# A minibinder against an orotidine 5'-phosphate decarboxylase domain

The target was an orotidine 5'-phosphate decarboxylase domain-containing protein from Micrococcales. Its site consisted mainly of loops, together with neighboring strand and helix residues, and presented a mixture of backbone groups and nonpolar, polar and charged side chains.

Target sequence: MSTPLVQIAIDVTSVGAARPLIHSARAAGADWIELGKPLIEFEGLNGVRQLMPELVGTYVLLDVMIVAAPEKYIRAAKDMGASNITVTALAPEETVAEAIAAGKRFGIDVTVDLFNTTDTLRKAQHFASLGADYLMVHFGVDQKRSQPQGSPIQLLSDVVGSVDVPVSYATYDIAESIAAVKAGARVIVQGEPLLSAPDTEAVLAEFISQTQSASKGA

Starting minibinder, 68 residues: HRLEDLLAKDEGLRGQYEKFVGIKPAEYRKAFGDRMPSAEELLALIDALDDISFRKFRRNLKKAIAAA

Predicted starting complex, target first:
Amino acid sequence: MSTPLVQIAIDVTSVGAARPLIHSARAAGADWIELGKPLIEFEGLNGVRQLMPELVGTYVLLDVMIVAAPEKYIRAAKDMGASNITVTALAPEETVAEAIAAGKRFGIDVTVDLFNTTDTLRKAQHFASLGADYLMVHFGVDQKRSQPQGSPIQLLSDVVGSVDVPVSYATYDIAESIAAVKAGARVIVQGEPLLSAPDTEAVLAEFISQTQSASKGA
Amino acid sequence: HRLEDLLAKDEGLRGQYEKFVGIKPAEYRKAFGDRMPSAEELLALIDALDDISFRKFRRNLKKAIAAA
């Protein structure tokens, strides 16, 4: 069984704040580095392109959450040297299909983010059948509020059991990351709380180590 | 099969190849030095690494070999 990968989400709002965190995440052994949604929103794709020289040799995911006209974003991902880009499952299904097809044409991995969806299992199966490279399970604050008895780990487990593509899971703490690994997540995503730590590299390294060790404790 | 020929006719596969070499340069060099491997030799390296980051590349390279 493969060790789960760890994706570090750089969710700060400026290129200047992102640079030292990228260096810390790389030094800590992150498998993937995500240029986060708020970073892209505040700086733009053209702005975050400035970080790509510091990411040479790294698998980079752009958390764009494409909602429409996917080809231009996937072409931009290719042109800047990124490896993966997100499309939201809240977009029309034909938009998600177009993103998947464009990813195939340009050699860019496409993650379909199931954040805040209804009918989530059917959508997961559908987008996997269309060739999505990864599915992301993310149980947001609003979703927890509206579904107070819902289990994010149970949703993750159900998605993993119904598709044959790898599933990534956004976590908020190490106990949740361990549970997600045991439920079958192949990529674990973490960011903001750990990125604020004074000894960021060491904290990230410990998180990565504990998360990846969880696959061996089965 | 000649890897160069497969890459020349498939932009997506070429992009995945460039991503792989960019991310795994030490492993690529250890296996092949400065030479261009055959498509089958490259597929064997990807299988041995067992890294899901390259699962799409593995699948598409295998399909390209079978179709050639």

Every structure and binding effect described here was computed rather than measured. Each candidate was made from, and compared with, the best design up to that point, called the parent sequence.

## E11M, D51Q and K56E

Computationally, the binder carrying E11M, D51Q and K56E bound far less favorably than the parent sequence. Binder Lys56 had formed a salt bridge with target Asp133 and a hydrogen bond to the backbone of target Ile108, whereas the other two positions only grazed the surface. Repulsion between the new glutamate and Asp133 was a plausible cause, but the candidate could not be placed reliably and no mutation was isolated.

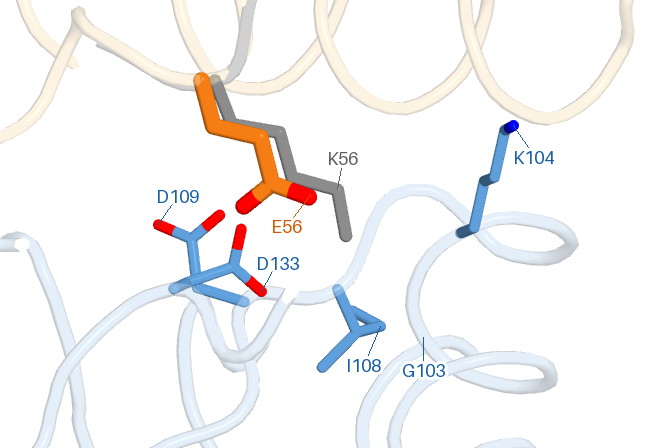
K56E, overlaid on the parent's pose near target Ile108 and Asp133, with the old side chain gray, the new one orange and target residues blue. In every panel, a dashed line is a polar contact in that particular model; a bond that most other predictions lack is treated as absent in the text.

## K19R

The K19R variant outperformed the parent sequence in predicted binding and was carried forward. In binder helix 2, Lys19 had rested against target Tyr59 and Ser83 and paired with Asp109. Arginine kept only the Ser83 contact but added a hydrogen bond to the target's Gly107 backbone, while binder Lys56 came against Asp109. The guanidinium group, with its several hydrogen-bond donors, may have suited the loop carbonyls better than an amine did.

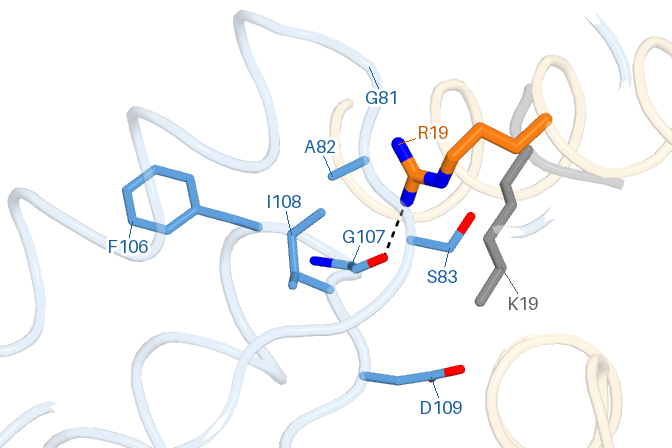
K19R beside target Ser83, Gly107 and Asp109.

## E4D

E4D had essentially no predicted effect on binding and was not retained. Neither acid made lasting contact with the target from this position in binder helix 1. Some packing lapsed elsewhere, at no evident cost.

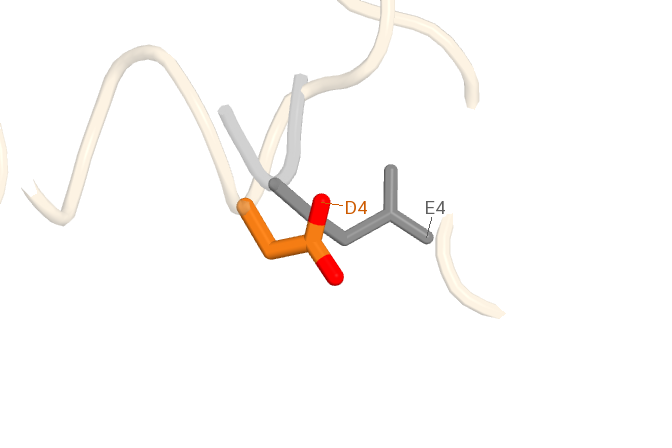
E4D, with no target residue near enough to be drawn.

## G12D, I23N and R59H

The modeled complex suggested that G12D, I23N and R59H together greatly loosened binding. Binder Asp12 gained a salt bridge with target Lys78, but His59 lost the one that arginine had made with target Asp133. Binder Asn23 exchanged packing against target Thr58 and Tyr59 for a hydrogen bond to the Gly57 backbone. The binder's Gln16 and Arg19 also let go of target Gly107. The new polar contacts apparently could not repay these losses.

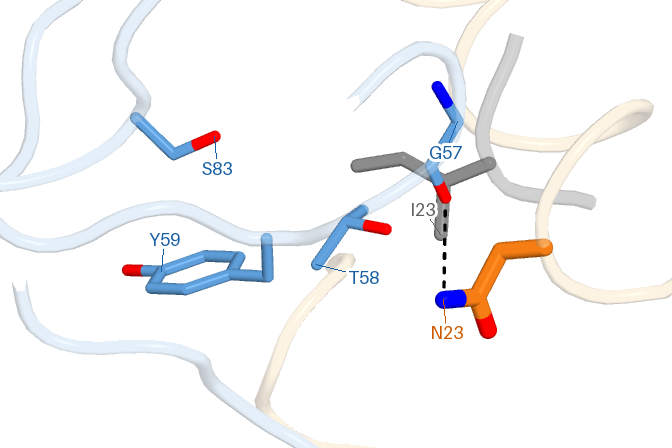
I23N beside target Gly57, Thr58 and Tyr59.

## R19K, S53N and R55E

Once R19K, S53N and R55E were in the sequence, predicted affinity was much lower, and no dependable binding mode emerged. Binder Ser53 had hydrogen-bonded to target Trp32 and touched Tyr59. Binder Arg55 had bonded to the target's Asp133 backbone while lying along Val165 and Pro166. Glutamate cannot donate that bond, and R19K undid an earlier gain, so several causes may have combined.

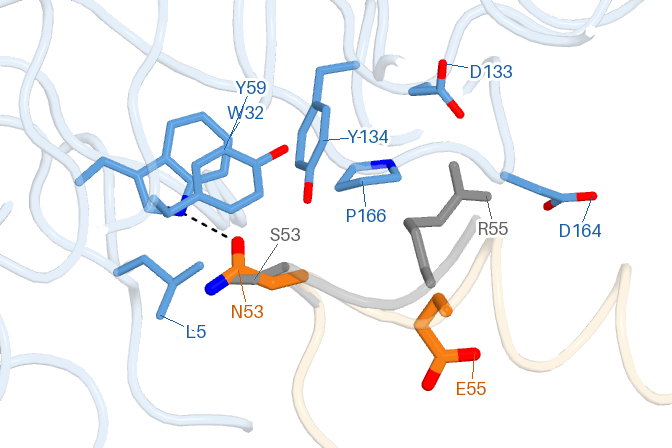
S53N and R55E near target Trp32, Tyr59, Asp133 and Pro166.

## Q16H, D50V and S53A

When mutated by Q16H, D50V and S53A, the binder was expected to bind far less strongly. In the parent sequence, Gln16 had leaned on target Gly107, while Asp50 and Ser53 had hydrogen-bonded to target Ser2 and Trp32, respectively. Valine and alanine side chains cannot form such bonds, although the candidate's geometry was too uncertain to show what was actually lost.

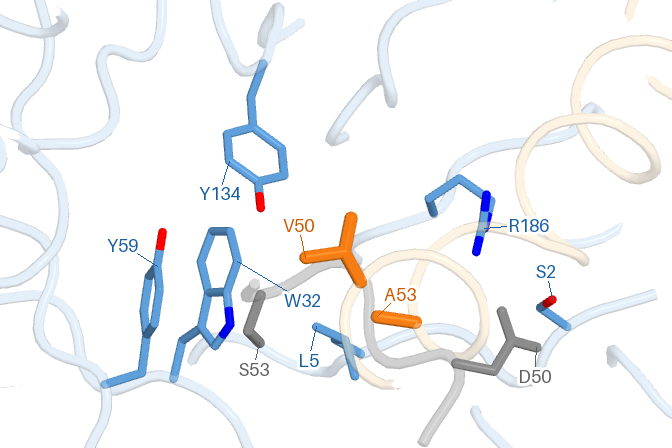
S53A and D50V, overlaid on the parent's pose near target Ser2, Trp32 and Tyr59.

## I23A

In the calculations, the binder carrying I23A bound much less favorably than the parent sequence. Ile23, in binder helix 2, had covered target Thr58 and Tyr59, whereas alanine merely brushed Gly57. This single mutation suggested that the position needed enough side chain to reach that patch.

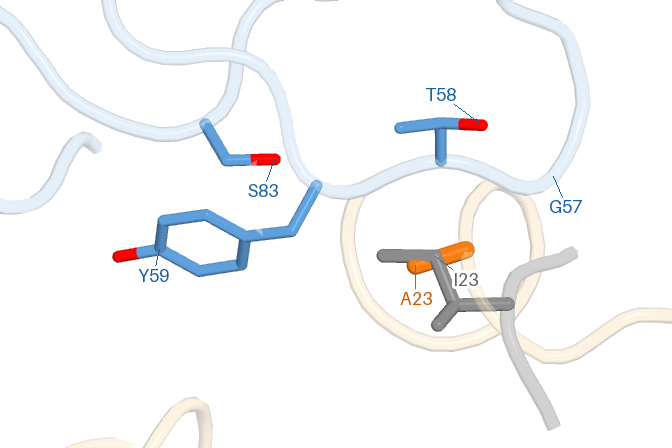
I23A beside target Gly57, Thr58 and Tyr59.

## L6F, G22V and E27A

The variant with L6F, G22V and E27A surpassed the parent sequence in modeled binding, and all three mutations were kept. Binder Gly22 had scarcely reached target Gly57, but valine settled against target Val56. Binder Phe6 and Ala27, like their predecessors, made no persistent target contact. The added nonpolar contact was a reasonable explanation, though indirect contributions from the other mutations could not be excluded.

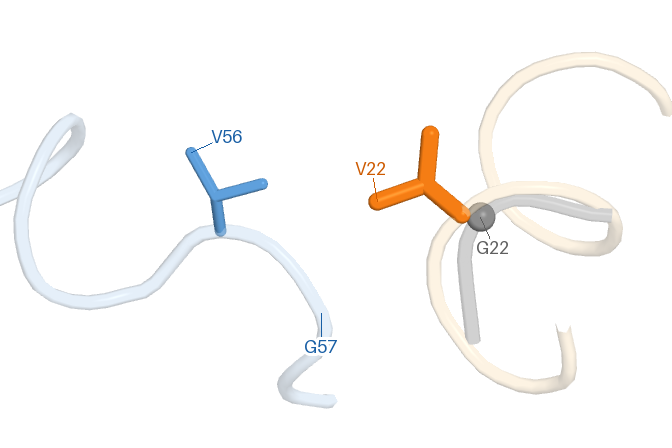
G22V beside target Val56 and Gly57.

## I52K

I52K was computed to be strongly unfavorable. From a binder loop, Ile52 had nestled among target Leu5, Pro166 and Arg186, with its backbone hydrogen-bonded to target Tyr134. Lysine left no well-defined complex, probably because enclosing a charge among nonpolar groups and beside an arginine is costly.

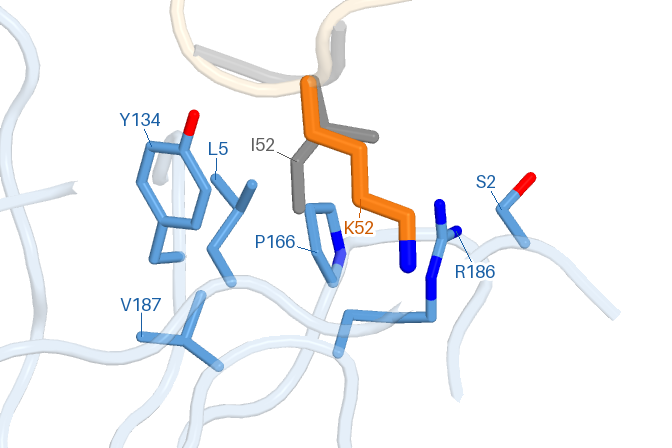
I52K, overlaid on the parent's pose near target Leu5, Pro166 and Arg186.

## I23V

The model indicated that I23V left binding about unchanged, and the parent sequence stood. Valine preserved the contacts with target Thr58 and Tyr59 that alanine had lost, so a slightly smaller branched side chain seemed sufficient.

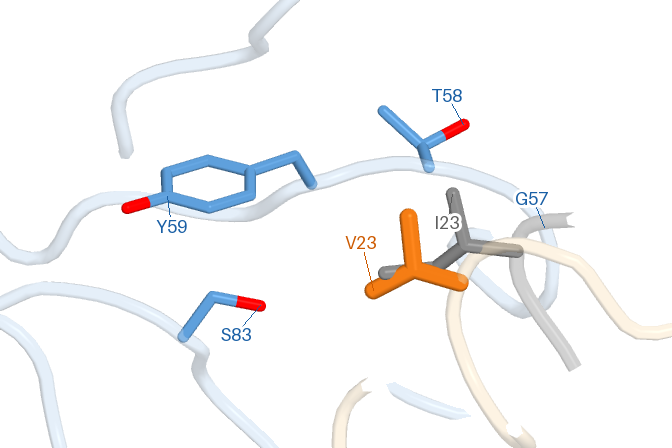
I23V beside target Thr58 and Tyr59.

## G12Y, I52K and K56I

With G12Y, I52K and K56I in place, predicted affinity fell sharply, and the binder had no trustworthy placement. I52K had already produced such a fall alone. In addition, K56I removed the amine that engaged target Asp133 and the Gly103 and Ile108 backbones, and G12Y introduced bulk near target Arg105 and Phe106. Their separate costs remained unknown.

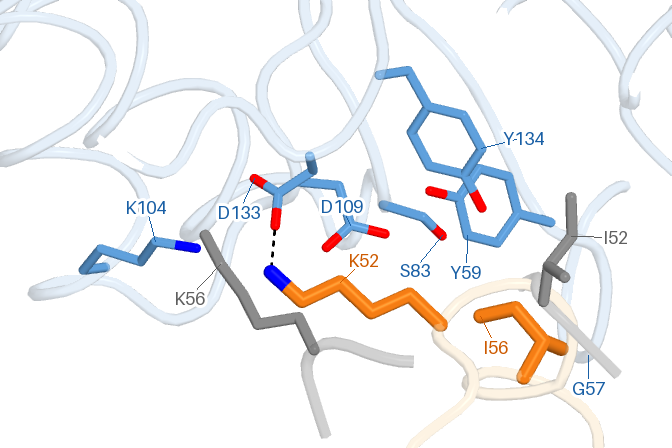
I52K and K56I with target Tyr59, Asp109, Asp133 and Tyr134.

## I23Q

Mutated by I23Q, the binder was expected to bind about as strongly as the parent sequence, which was retained. Glutamine maintained packing against target Thr58 and Tyr59, extended it to Gly57 and hydrogen-bonded to Ser83. Covering this patch therefore appeared to matter more than being strictly hydrophobic.

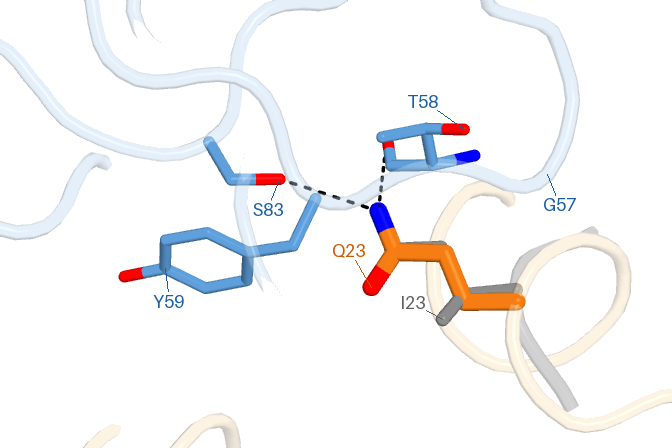
I23Q beside target Thr58, Tyr59 and Ser83.

## V22R, D50Q and S53K

Computationally, the candidate carrying V22R, D50Q and S53K bound far less favorably, and its orientation was unresolved. Long cationic side chains replaced binder Val22, which had met target Val56, and binder Ser53, which had fitted against target Trp32 and Tyr59. Binder Asp50 by then only skimmed target Ser2. Crowding at position 53 was one possible cause.

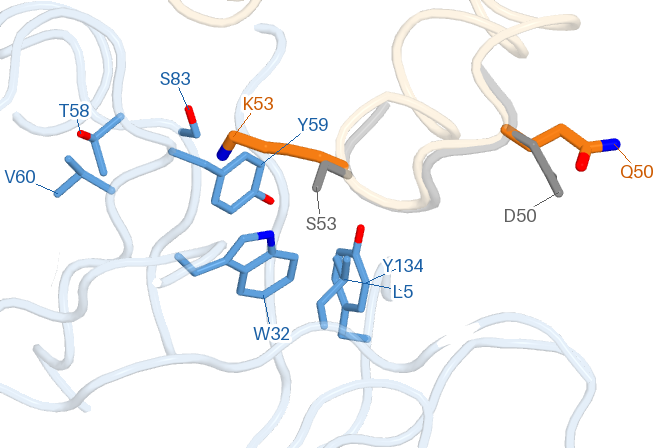
S53K and D50Q, overlaid on the parent's pose near target Leu5, Trp32 and Tyr59.

## R59H

The R59H variant paralleled the parent sequence in predicted binding and was not adopted. Histidine gave up the salt bridge from Arg59, in binder helix 5, to target Asp133. That pairing may have been dispensable because binder Lys56 already engaged the same carboxylate.

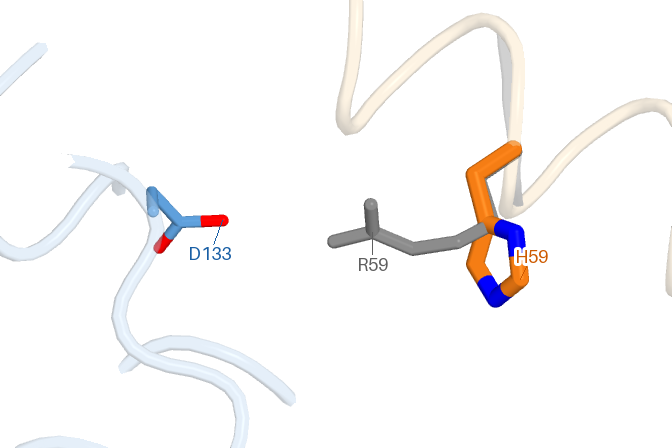
R59H beside target Asp133.

## G15Y

G15Y was favorable in the predictions and entered the parent sequence. Glycine had made no stable contact from binder helix 2. The tyrosine ring lay against target Lys78, Gly81, Gly107 and Ile108, and the residue hydrogen-bonded to the backbones of target Lys78 and Ala82. Nearby, binder Arg19 shifted from target Ser83 and Gly107 to the Gly81 backbone, binder Gly12 regained a main-chain hydrogen bond with target Arg105, and binder Glu11 met target Phe106. Tyrosine probably helped by filling unused space while satisfying the polar groups around it.

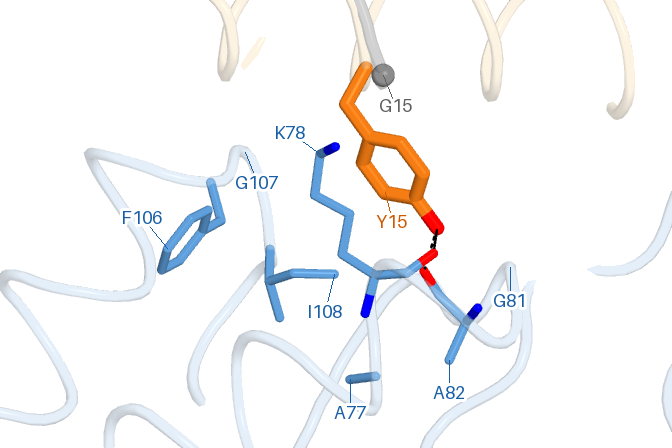
G15Y among target Lys78, Gly81, Ala82, Gly107 and Ile108.

## Y15F, D51N and K56R

The modeled complex suggested that Y15F, D51N and K56R loosened binding, and they were discarded. Binder Phe15 kept the ring contacts but, lacking a hydroxyl, lost the bonds to target Lys78 and Ala82. Binder Arg56 paired with target Asp109 as well as Asp133, yet forfeited the backbone bonds to Gly103 and Ile108. Binder position 51 stayed marginal. Either loss of hydrogen bonding could have contributed.

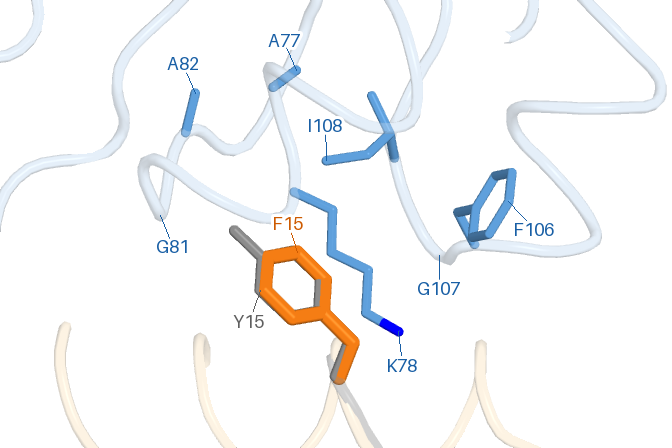
Y15F among target Lys78, Gly81, Ala82, Gly107 and Ile108.

## The resulting design and the target's preferences

The best design overall was the G15Y candidate, which also carried L6F, K19R, G22V and E27A. It was predicted to bind far better than the starting minibinder, through a confidently modeled interface.

Final sequence: HRLEDFLAKDEGLRYQYERFVVIKPAAYRKAFGDRMPSAEELLALIDALDDISFRKFRRNLKKAIAAA

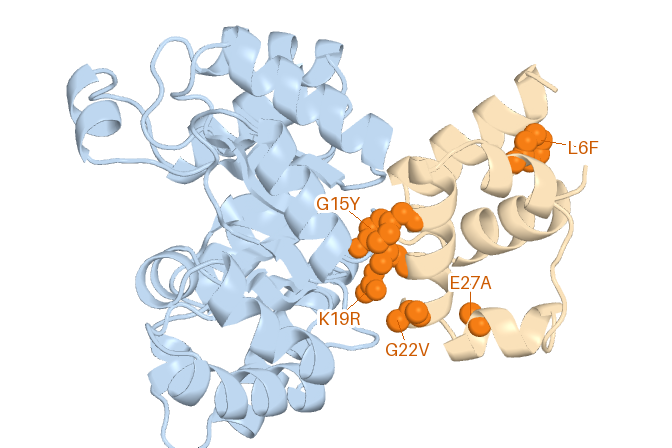
The whole final complex, with the target pale blue, the binder pale orange and side chains that differ from the start as orange spheres.

The predictions favored a binder that combined close packing with hydrogen bonds to the target's backbone. Along binder helix 2, this meant tyrosine at 15, arginine at 19 and a residue at 23 able to cover target Thr58 and Tyr59, whether isoleucine, valine or glutamine. Glycine at 12 and valine at 22 fitted this arrangement, although neither was tested alone.

In the binder's loop and helix 5, the models favored nonpolar Ile52 and, on the evidence of combined mutations, a small hydrogen-bonding Ser53 and cationic Arg55 and Lys56. Binder positions 4 and 59 tolerated the single mutations tried. The predictions argued most directly against alanine at 23 and lysine at 52, and more tentatively against acids at 55 or 56, bulk at 12 or 53, and removal of the binder's Tyr15 hydroxyl.